Researcher: How does a nanobody grip a mostly helical surface where greasy side chains lie among acidic and basic ones? That is the problem with this YebG family protein from Desulfobacterales.

The target sequence is MAVEVRYHVIRNGKEVGMYTSKKEADEHDKMLDIAEKLFVFIGKAENVDIKEDSLDELTVYLSRNREEVIRILKNIKPKMPQAKAAASGIDDDKKAEDKPGKGKKK

The starting nanobody is QVKLEESGGGLVQAGGSLRLSCAASERKVSFRNVAWFRQAPGAEREFVAVISAFRDRTYYADSVKGRFTISRDNAKVTVYLQMNNLKREDTAVYFCAVVEGSSSNLRDEDVEYWGQGTQVTVSS

Modeller: It must cover the nonpolar patch while pairing the surrounding charges. All structures and binding effects here are computational predictions, with no experimental measurements. Numbering is sequential along each chain, and substitutions always refer to the binder.

Researcher: In CDR2, Ala53 rests against target Phe39. What does Ala53Gly do?

Modeller: Predicted affinity increases, and Gly53 enters the parent sequence. It only grazes target Phe39 and Glu52, but binder Lys28 gains a hydrogen bond to the target's Gly43 backbone. Losing the methyl may let the loops settle better.

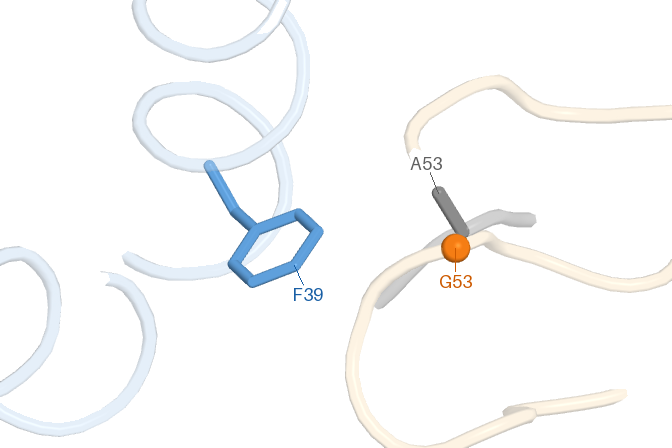
Ala53Gly beside target Phe39, with the old side chain gray, the new one orange and target residues blue. Only one of the repeated predictions is pictured each time, with dashes for its possible hydrogen bonds; the description keeps to bonds found in a majority of the models.

Researcher: And Ser52Thr/Tyr59Phe/Ser102Gly? Both serines hydrogen-bond to target Glu36, which Tyr59 brushes.

Modeller: This variant scores below the parent sequence. Both bonds disappear, and Phe59 and Gly102 lack steady contact. Leaving the carboxylate with fewer partners may be the cost.

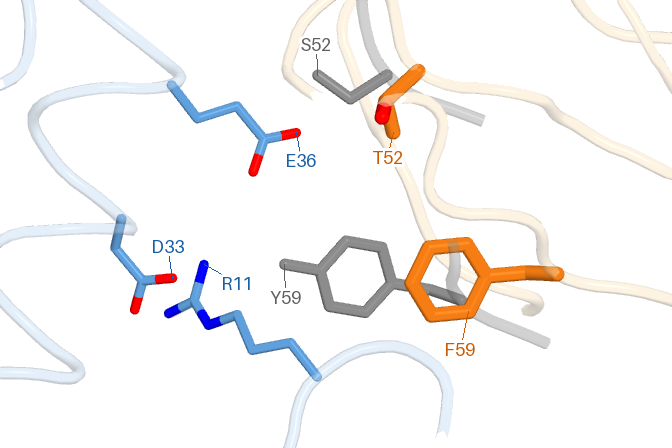
Ser52Thr and Tyr59Phe with target Arg11, Asp33 and Glu36.

Researcher: Binder Phe54 covers target Leu32, Ala35, Glu36, Phe39 and Val60, while Gly53 and Tyr59 make glancing contacts. What about Gly53Ile/Phe54Trp/Tyr59Ser?

Modeller: Predicted affinity decreases sharply, and the binder cannot be placed reliably. Enlarging adjacent residues could crowd the helical face, though no single substitution can be blamed.

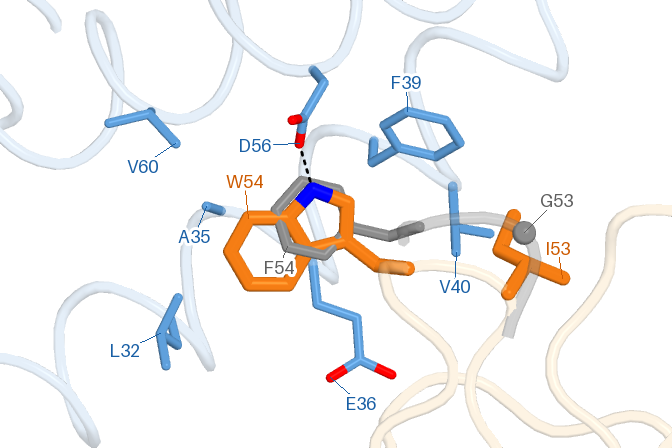
Phe54Trp and Gly53Ile near target Leu32, Glu36, Phe39 and Val60.

Researcher: How does Lys28Leu/Ser52Ile/Arg57Lys fare? Lys28 in CDR1 bonds to the target backbone at Gly43, Ala45 and Val48. Ser52 bonds to target Glu36, and Arg57 forms salt bridges with target Asp33 and Glu36.

Modeller: It scores far below the parent sequence, with no dependable binding geometry. Leucine and isoleucine side chains cannot donate hydrogen bonds, and lysine spans acids less readily than arginine, so several anchors probably suffer.

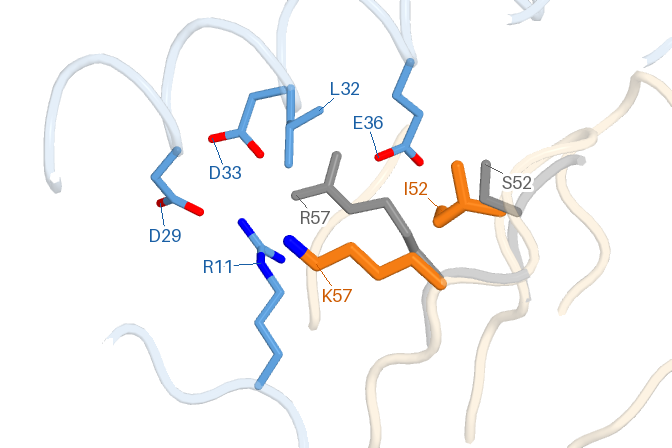
Arg57Lys and Ser52Ile, overlaid on the parent pose, near target Asp33 and Glu36.

Researcher: Binder Arg55 forms a salt bridge with target Asp56. What happens with Gly53His/Arg55Met/Tyr59Phe, which also changes two light contacts?

Modeller: It is predicted to bind much more weakly, and its placement is uncertain. Methionine cannot pair with the acid, and histidine may be too bulky for position 53.

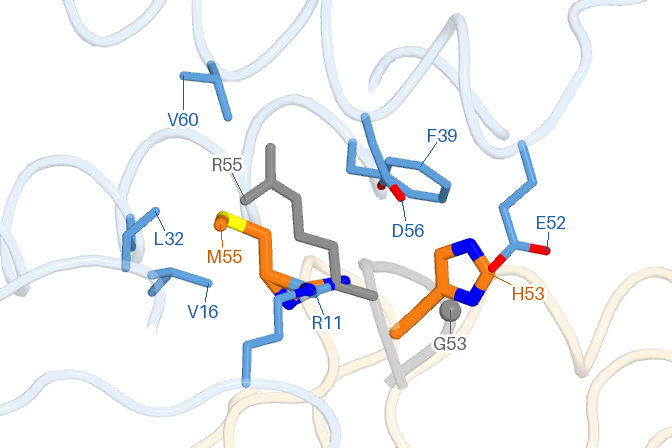
Arg55Met and Gly53His near target Phe39, Glu52 and Asp56.

Researcher: Ser104 in CDR3 has no lasting target contact. Does Ser104Arg matter?

Modeller: Predicted affinity is essentially unchanged, so the parent sequence stays. Arginine finds no partner either, suggesting that this position lies outside the interface.

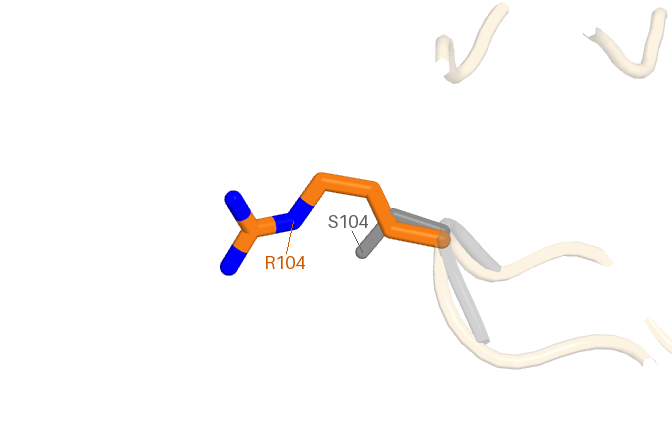
Ser104Arg, with no target residue close enough to draw.

Researcher: Binder Phe31 lies against target Phe39, Gly43, Glu52 and Leu55. What of Phe31Arg/Ser52Asn/Phe54Leu, which also alters a Glu36 partner and the other ring on target Phe39?

Modeller: The variant scores far below the parent sequence and has no trustworthy pose. Removing both rings and putting a charge on the nonpolar patch plausibly undermines the core.

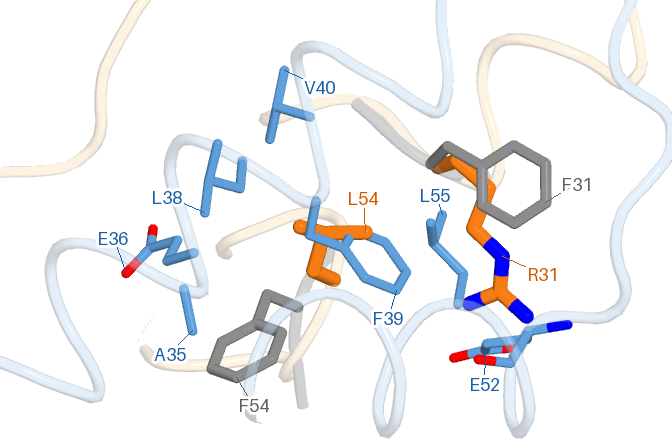
Phe54Leu and Phe31Arg, overlaid on the parent pose, around target Phe39 and Leu55.

Researcher: Glu100 in CDR3 pairs with target Lys44. What does Glu100Thr give?

Modeller: It is predicted to bind more weakly. Threonine, short and neutral, just skims target Val40 and Lys44. Binder Glu112 takes up the salt bridge, apparently without making good the loss.

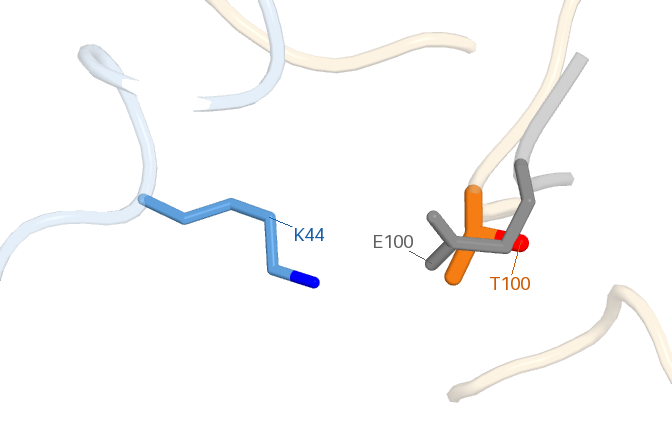
Glu100Thr beside target Lys44.

Researcher: And Phe31Met/Phe54Tyr/Arg57Tyr, at the rings on target Phe39 and the arginine bridging target Asp33 and Glu36?

Modeller: There is a large decrease in predicted affinity, with no credible docking arrangement. The arginine's charge is gone, and a hydroxyl at 54 may suit its greasy surroundings poorly, but these effects cannot be separated.

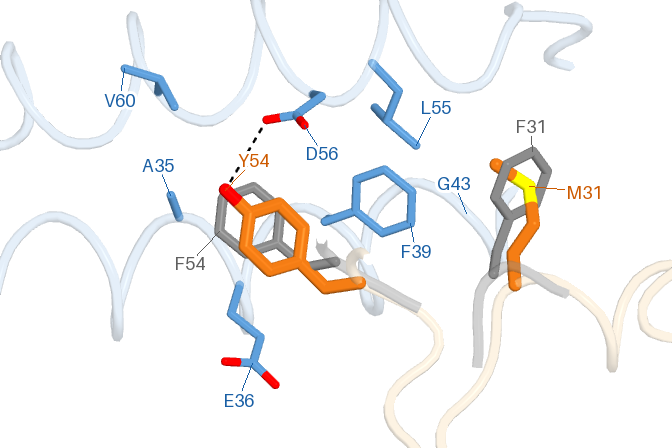
Phe54Tyr and Phe31Met near target Ala35, Phe39, Leu55 and Val60.

Researcher: What about Phe31His/Thr58Ser/Tyr59Asp? Phe31 sits on the nonpolar patch, Thr58 hydrogen-bonds to target Asn12, and Tyr59 is peripheral.

Modeller: It scores level with the parent sequence and is not kept. His31 still meets target Phe39, Gly43 and Leu55, so another flat ring seems tolerable. Ser58 reaches target Asn12 through its backbone, and Asp59 makes no steady contact. Binder Arg57 loses target Leu32 and Asp33, perhaps offset by binder Lys76 pairing with target Glu52.

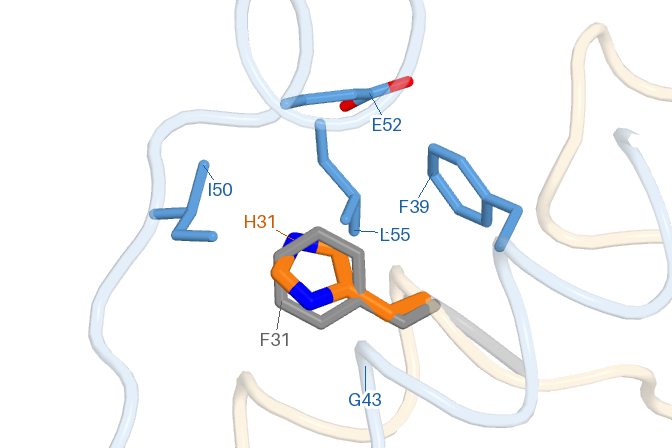
Phe31His with target Phe39, Gly43, Glu52 and Leu55.

Researcher: Val34 is off the interface, Gly53 grazes target Phe39, and Glu100 holds target Lys44. How does Val34Met/Gly53Ala/Glu100Val do?

Modeller: Predicted affinity decreases. Ala53 leans on target Phe39 again, Met34 and Val100 make no lasting contact, and binder Glu112 picks up target Lys44. This agrees with the earlier preferences for Gly53 and Glu100.

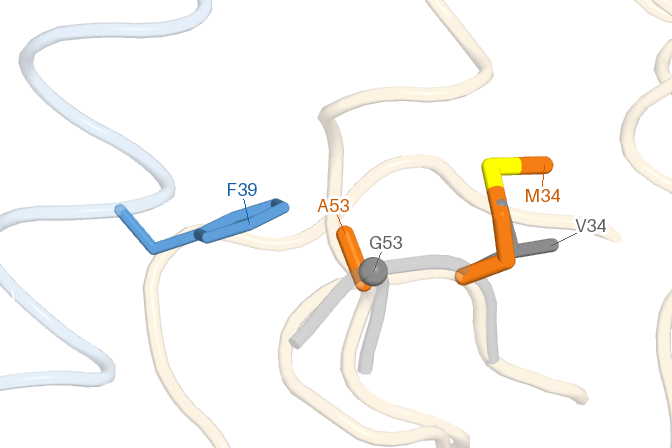
Gly53Ala and Val34Met, with target Phe39.

Researcher: What does Phe31Val alone do to the contact with target Phe39, Gly43, Glu52 and Leu55?

Modeller: That variant scores below the parent sequence. Valine keeps target Phe39 and Glu52 but misses Gly43 and Leu55, and binder Lys28 loses its bonds to the target backbone. A ring probably both covers the patch and positions CDR1.

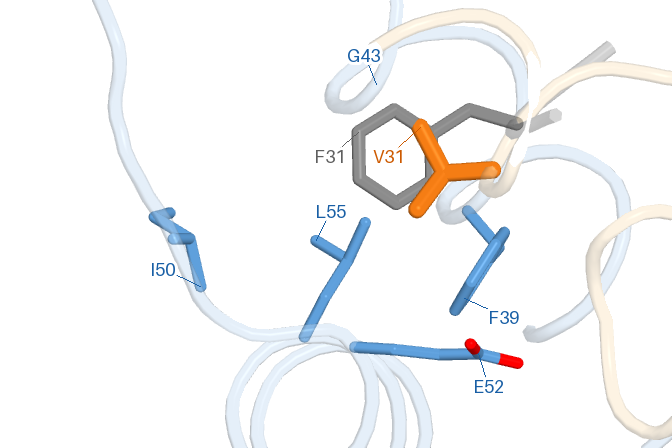
Phe31Val with target Phe39, Gly43, Glu52 and Leu55.

Researcher: Glu112 in CDR3 makes only faint contact with target Lys44. What about Glu112Arg?

Modeller: It is predicted to bind more weakly. Arginine puts a positive charge near that lysine, and repulsion likely outweighs the bonds gained from binder Tyr59 to target Glu36 and binder Lys76 to target Glu52.

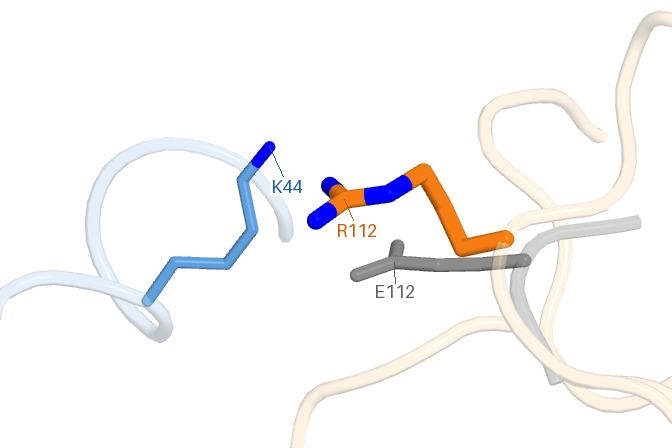
Glu112Arg beside target Lys44.

Researcher: And Arg55Tyr/Arg57Lys/Glu112Phe? The arginines pair with target Asp56, Asp33 and Glu36, and Glu112 lies near target Lys44.

Modeller: Predicted affinity decreases steeply, leaving the pose unresolved. Two charges vanish and another changes shape, which probably spoils the electrostatic match.

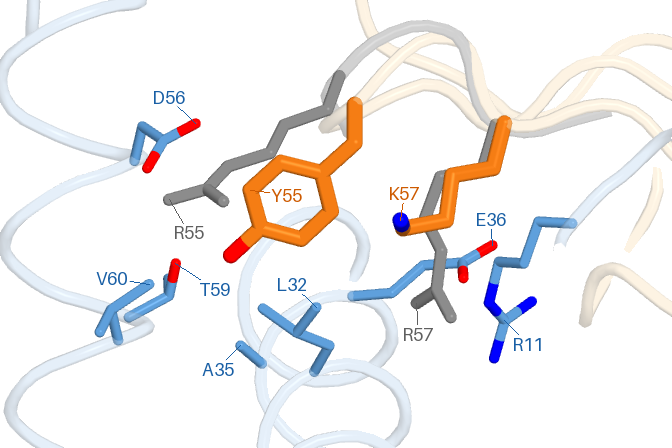
Arg55Tyr and Arg57Lys, overlaid on the parent pose, near target Arg11, Glu36 and Asp56.

Researcher: Binder Arg32 presses against target Lys44, Gly101 has no steady contact, and Ser102 bonds to target Glu36. What does Arg32Tyr/Gly101Val/Ser102Leu do?

Modeller: It scores above the parent sequence and replaces it. Tyr32 lies against target Lys44 without the like charge, and binder Glu112 now bridges to that lysine. Leu102 rests on target Glu36, Val101 stays clear, and binder Lys76 pairs with target Glu52. Relieved repulsion is plausible, though Tyr32 is not tested alone.

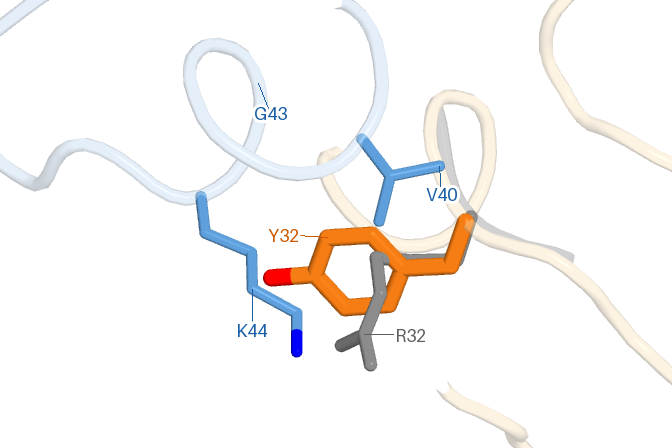
Arg32Tyr with target Val40, Gly43 and Lys44.

Researcher: What about Ser30Ile/Asp56Gly/Ser104Arg? Neither serine holds the target, and binder Asp56 bonds through its backbone to target Asn12.

Modeller: The variant is predicted to bind more tightly and becomes the parent sequence. Gly56 keeps the backbone bond, while Ile30 and Arg104 make no steady contact. Framework Asn74 replaces binder Lys76 as the partner of target Glu52. Shedding an acid near an acidic surface might help, but the contacts do not explain the gain.

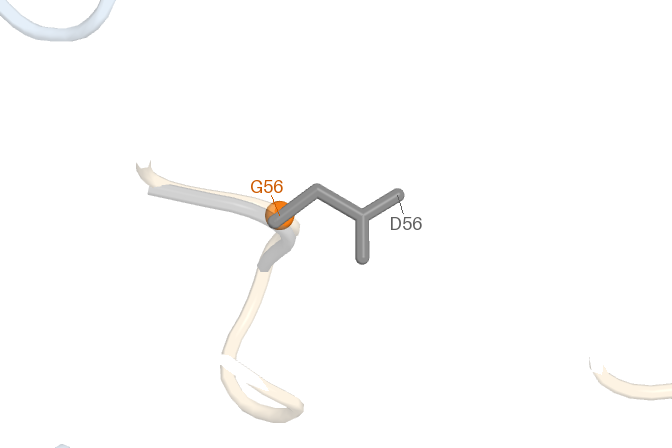
Asp56Gly, with no target residue close enough to draw.

Researcher: Now Gly56 bonds to target Asn12, Glu100 pairs with target Lys44, and Leu102 only skims target Glu36. How does Gly56Gln/Glu100Asp/Leu102Phe compare?

Modeller: Predicted affinity decreases. The backbone bond and salt bridge both survive, and Phe102 touches target Glu36 more fully, so the contacts offer no clear cause.

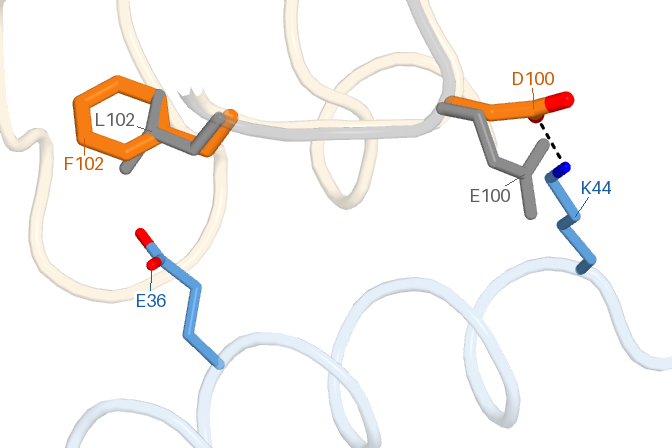
Glu100Asp and Leu102Phe with target Glu36 and Lys44.

Researcher: And Tyr32Gly/Val34Met/Leu102Thr? Tyr32 lies along target Lys44, Val34 is off the interface, and Leu102 is beside target Glu36.

Modeller: It scores far below the parent sequence. Thr102 hydrogen-bonds to target Glu36, but Gly32 leaves target Lys44, and backbone bonds from binder Lys28 to target Gly43 and binder Thr58 to target Asn12 disappear. Losing the ring may loosen CDR1.

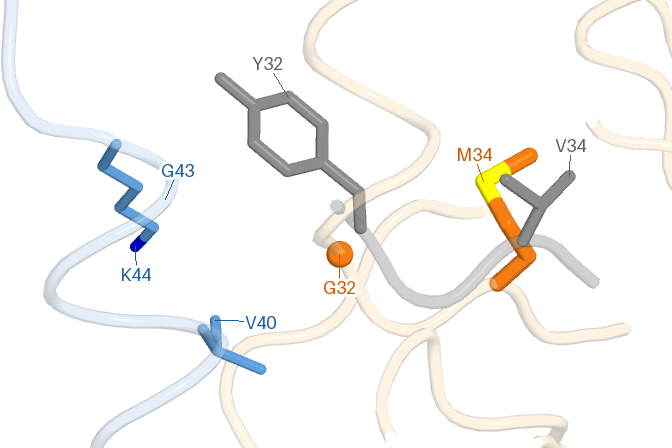
Tyr32Gly and Val34Met with target Val40, Gly43 and Lys44.

Researcher: What about Tyr32Gly/Leu102Thr/Asn105Ser, changing the same two contacts plus Asn105, which has no steady partner?

Modeller: This too is predicted to bind much more weakly. Thr102 bonds to target Glu36, Gly32 and Ser105 lack contacts, and binder Lys28 loses target Gly43 and Ala45. The shared Tyr32Gly/Leu102Thr pair is the likely cause, without singling out either.

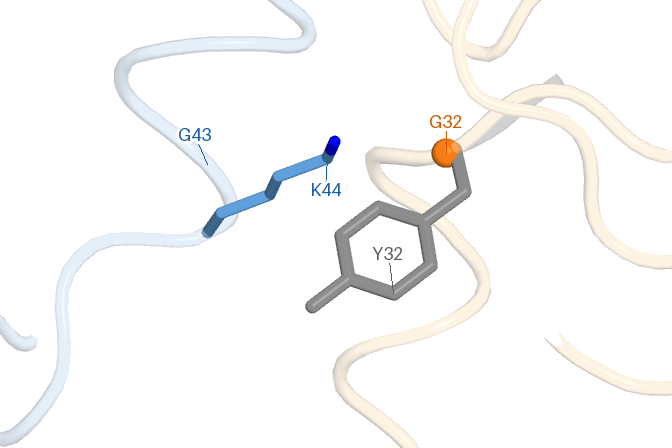
Tyr32Gly with target Gly43 and Lys44.

Researcher: Which design comes out best overall?

Modeller: The one carrying Ser30Ile/Arg32Tyr/Ala53Gly/Asp56Gly/Gly101Val/Ser102Leu/Ser104Arg. It scores far above the start, with a confidently predicted interface.

Its sequence is QVKLEESGGGLVQAGGSLRLSCAASERKVIFYNVAWFRQAPGAEREFVAVISGFRGRTYYADSVKGRFTISRDNAKVTVYLQMNNLKREDTAVYFCAVVEVLSRNLRDEDVEYWGQGTQVTVSS

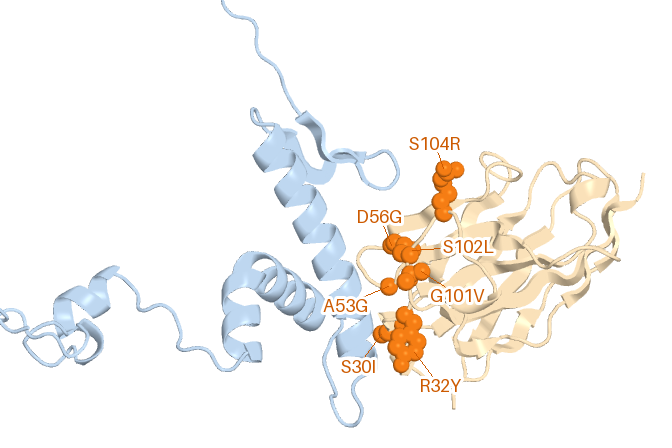
The final complex, with the target pale blue, the binder pale orange and side chains that differ from the start as orange spheres.

Researcher: What does this target want from a binder?

Modeller: The predictions favor rings at binder positions 31 and 54 around target Phe39, with glycine at 53. Around that core, they favor Lys28 bonding to the target backbone, Arg55 and Arg57 pairing with target Asp56 and Asp33, and the backbone at 56 and 58 meeting target Asn12. Target Lys44 is best matched by Glu100, Glu112 and a neutral ring at 32. Support is most direct at 31, 53, 100 and 112, where single substitutions isolate the effect. The predictions argue against bulk at 53, a small side chain at 31, positive charge beside target Lys44, and stripping several polar anchors at once.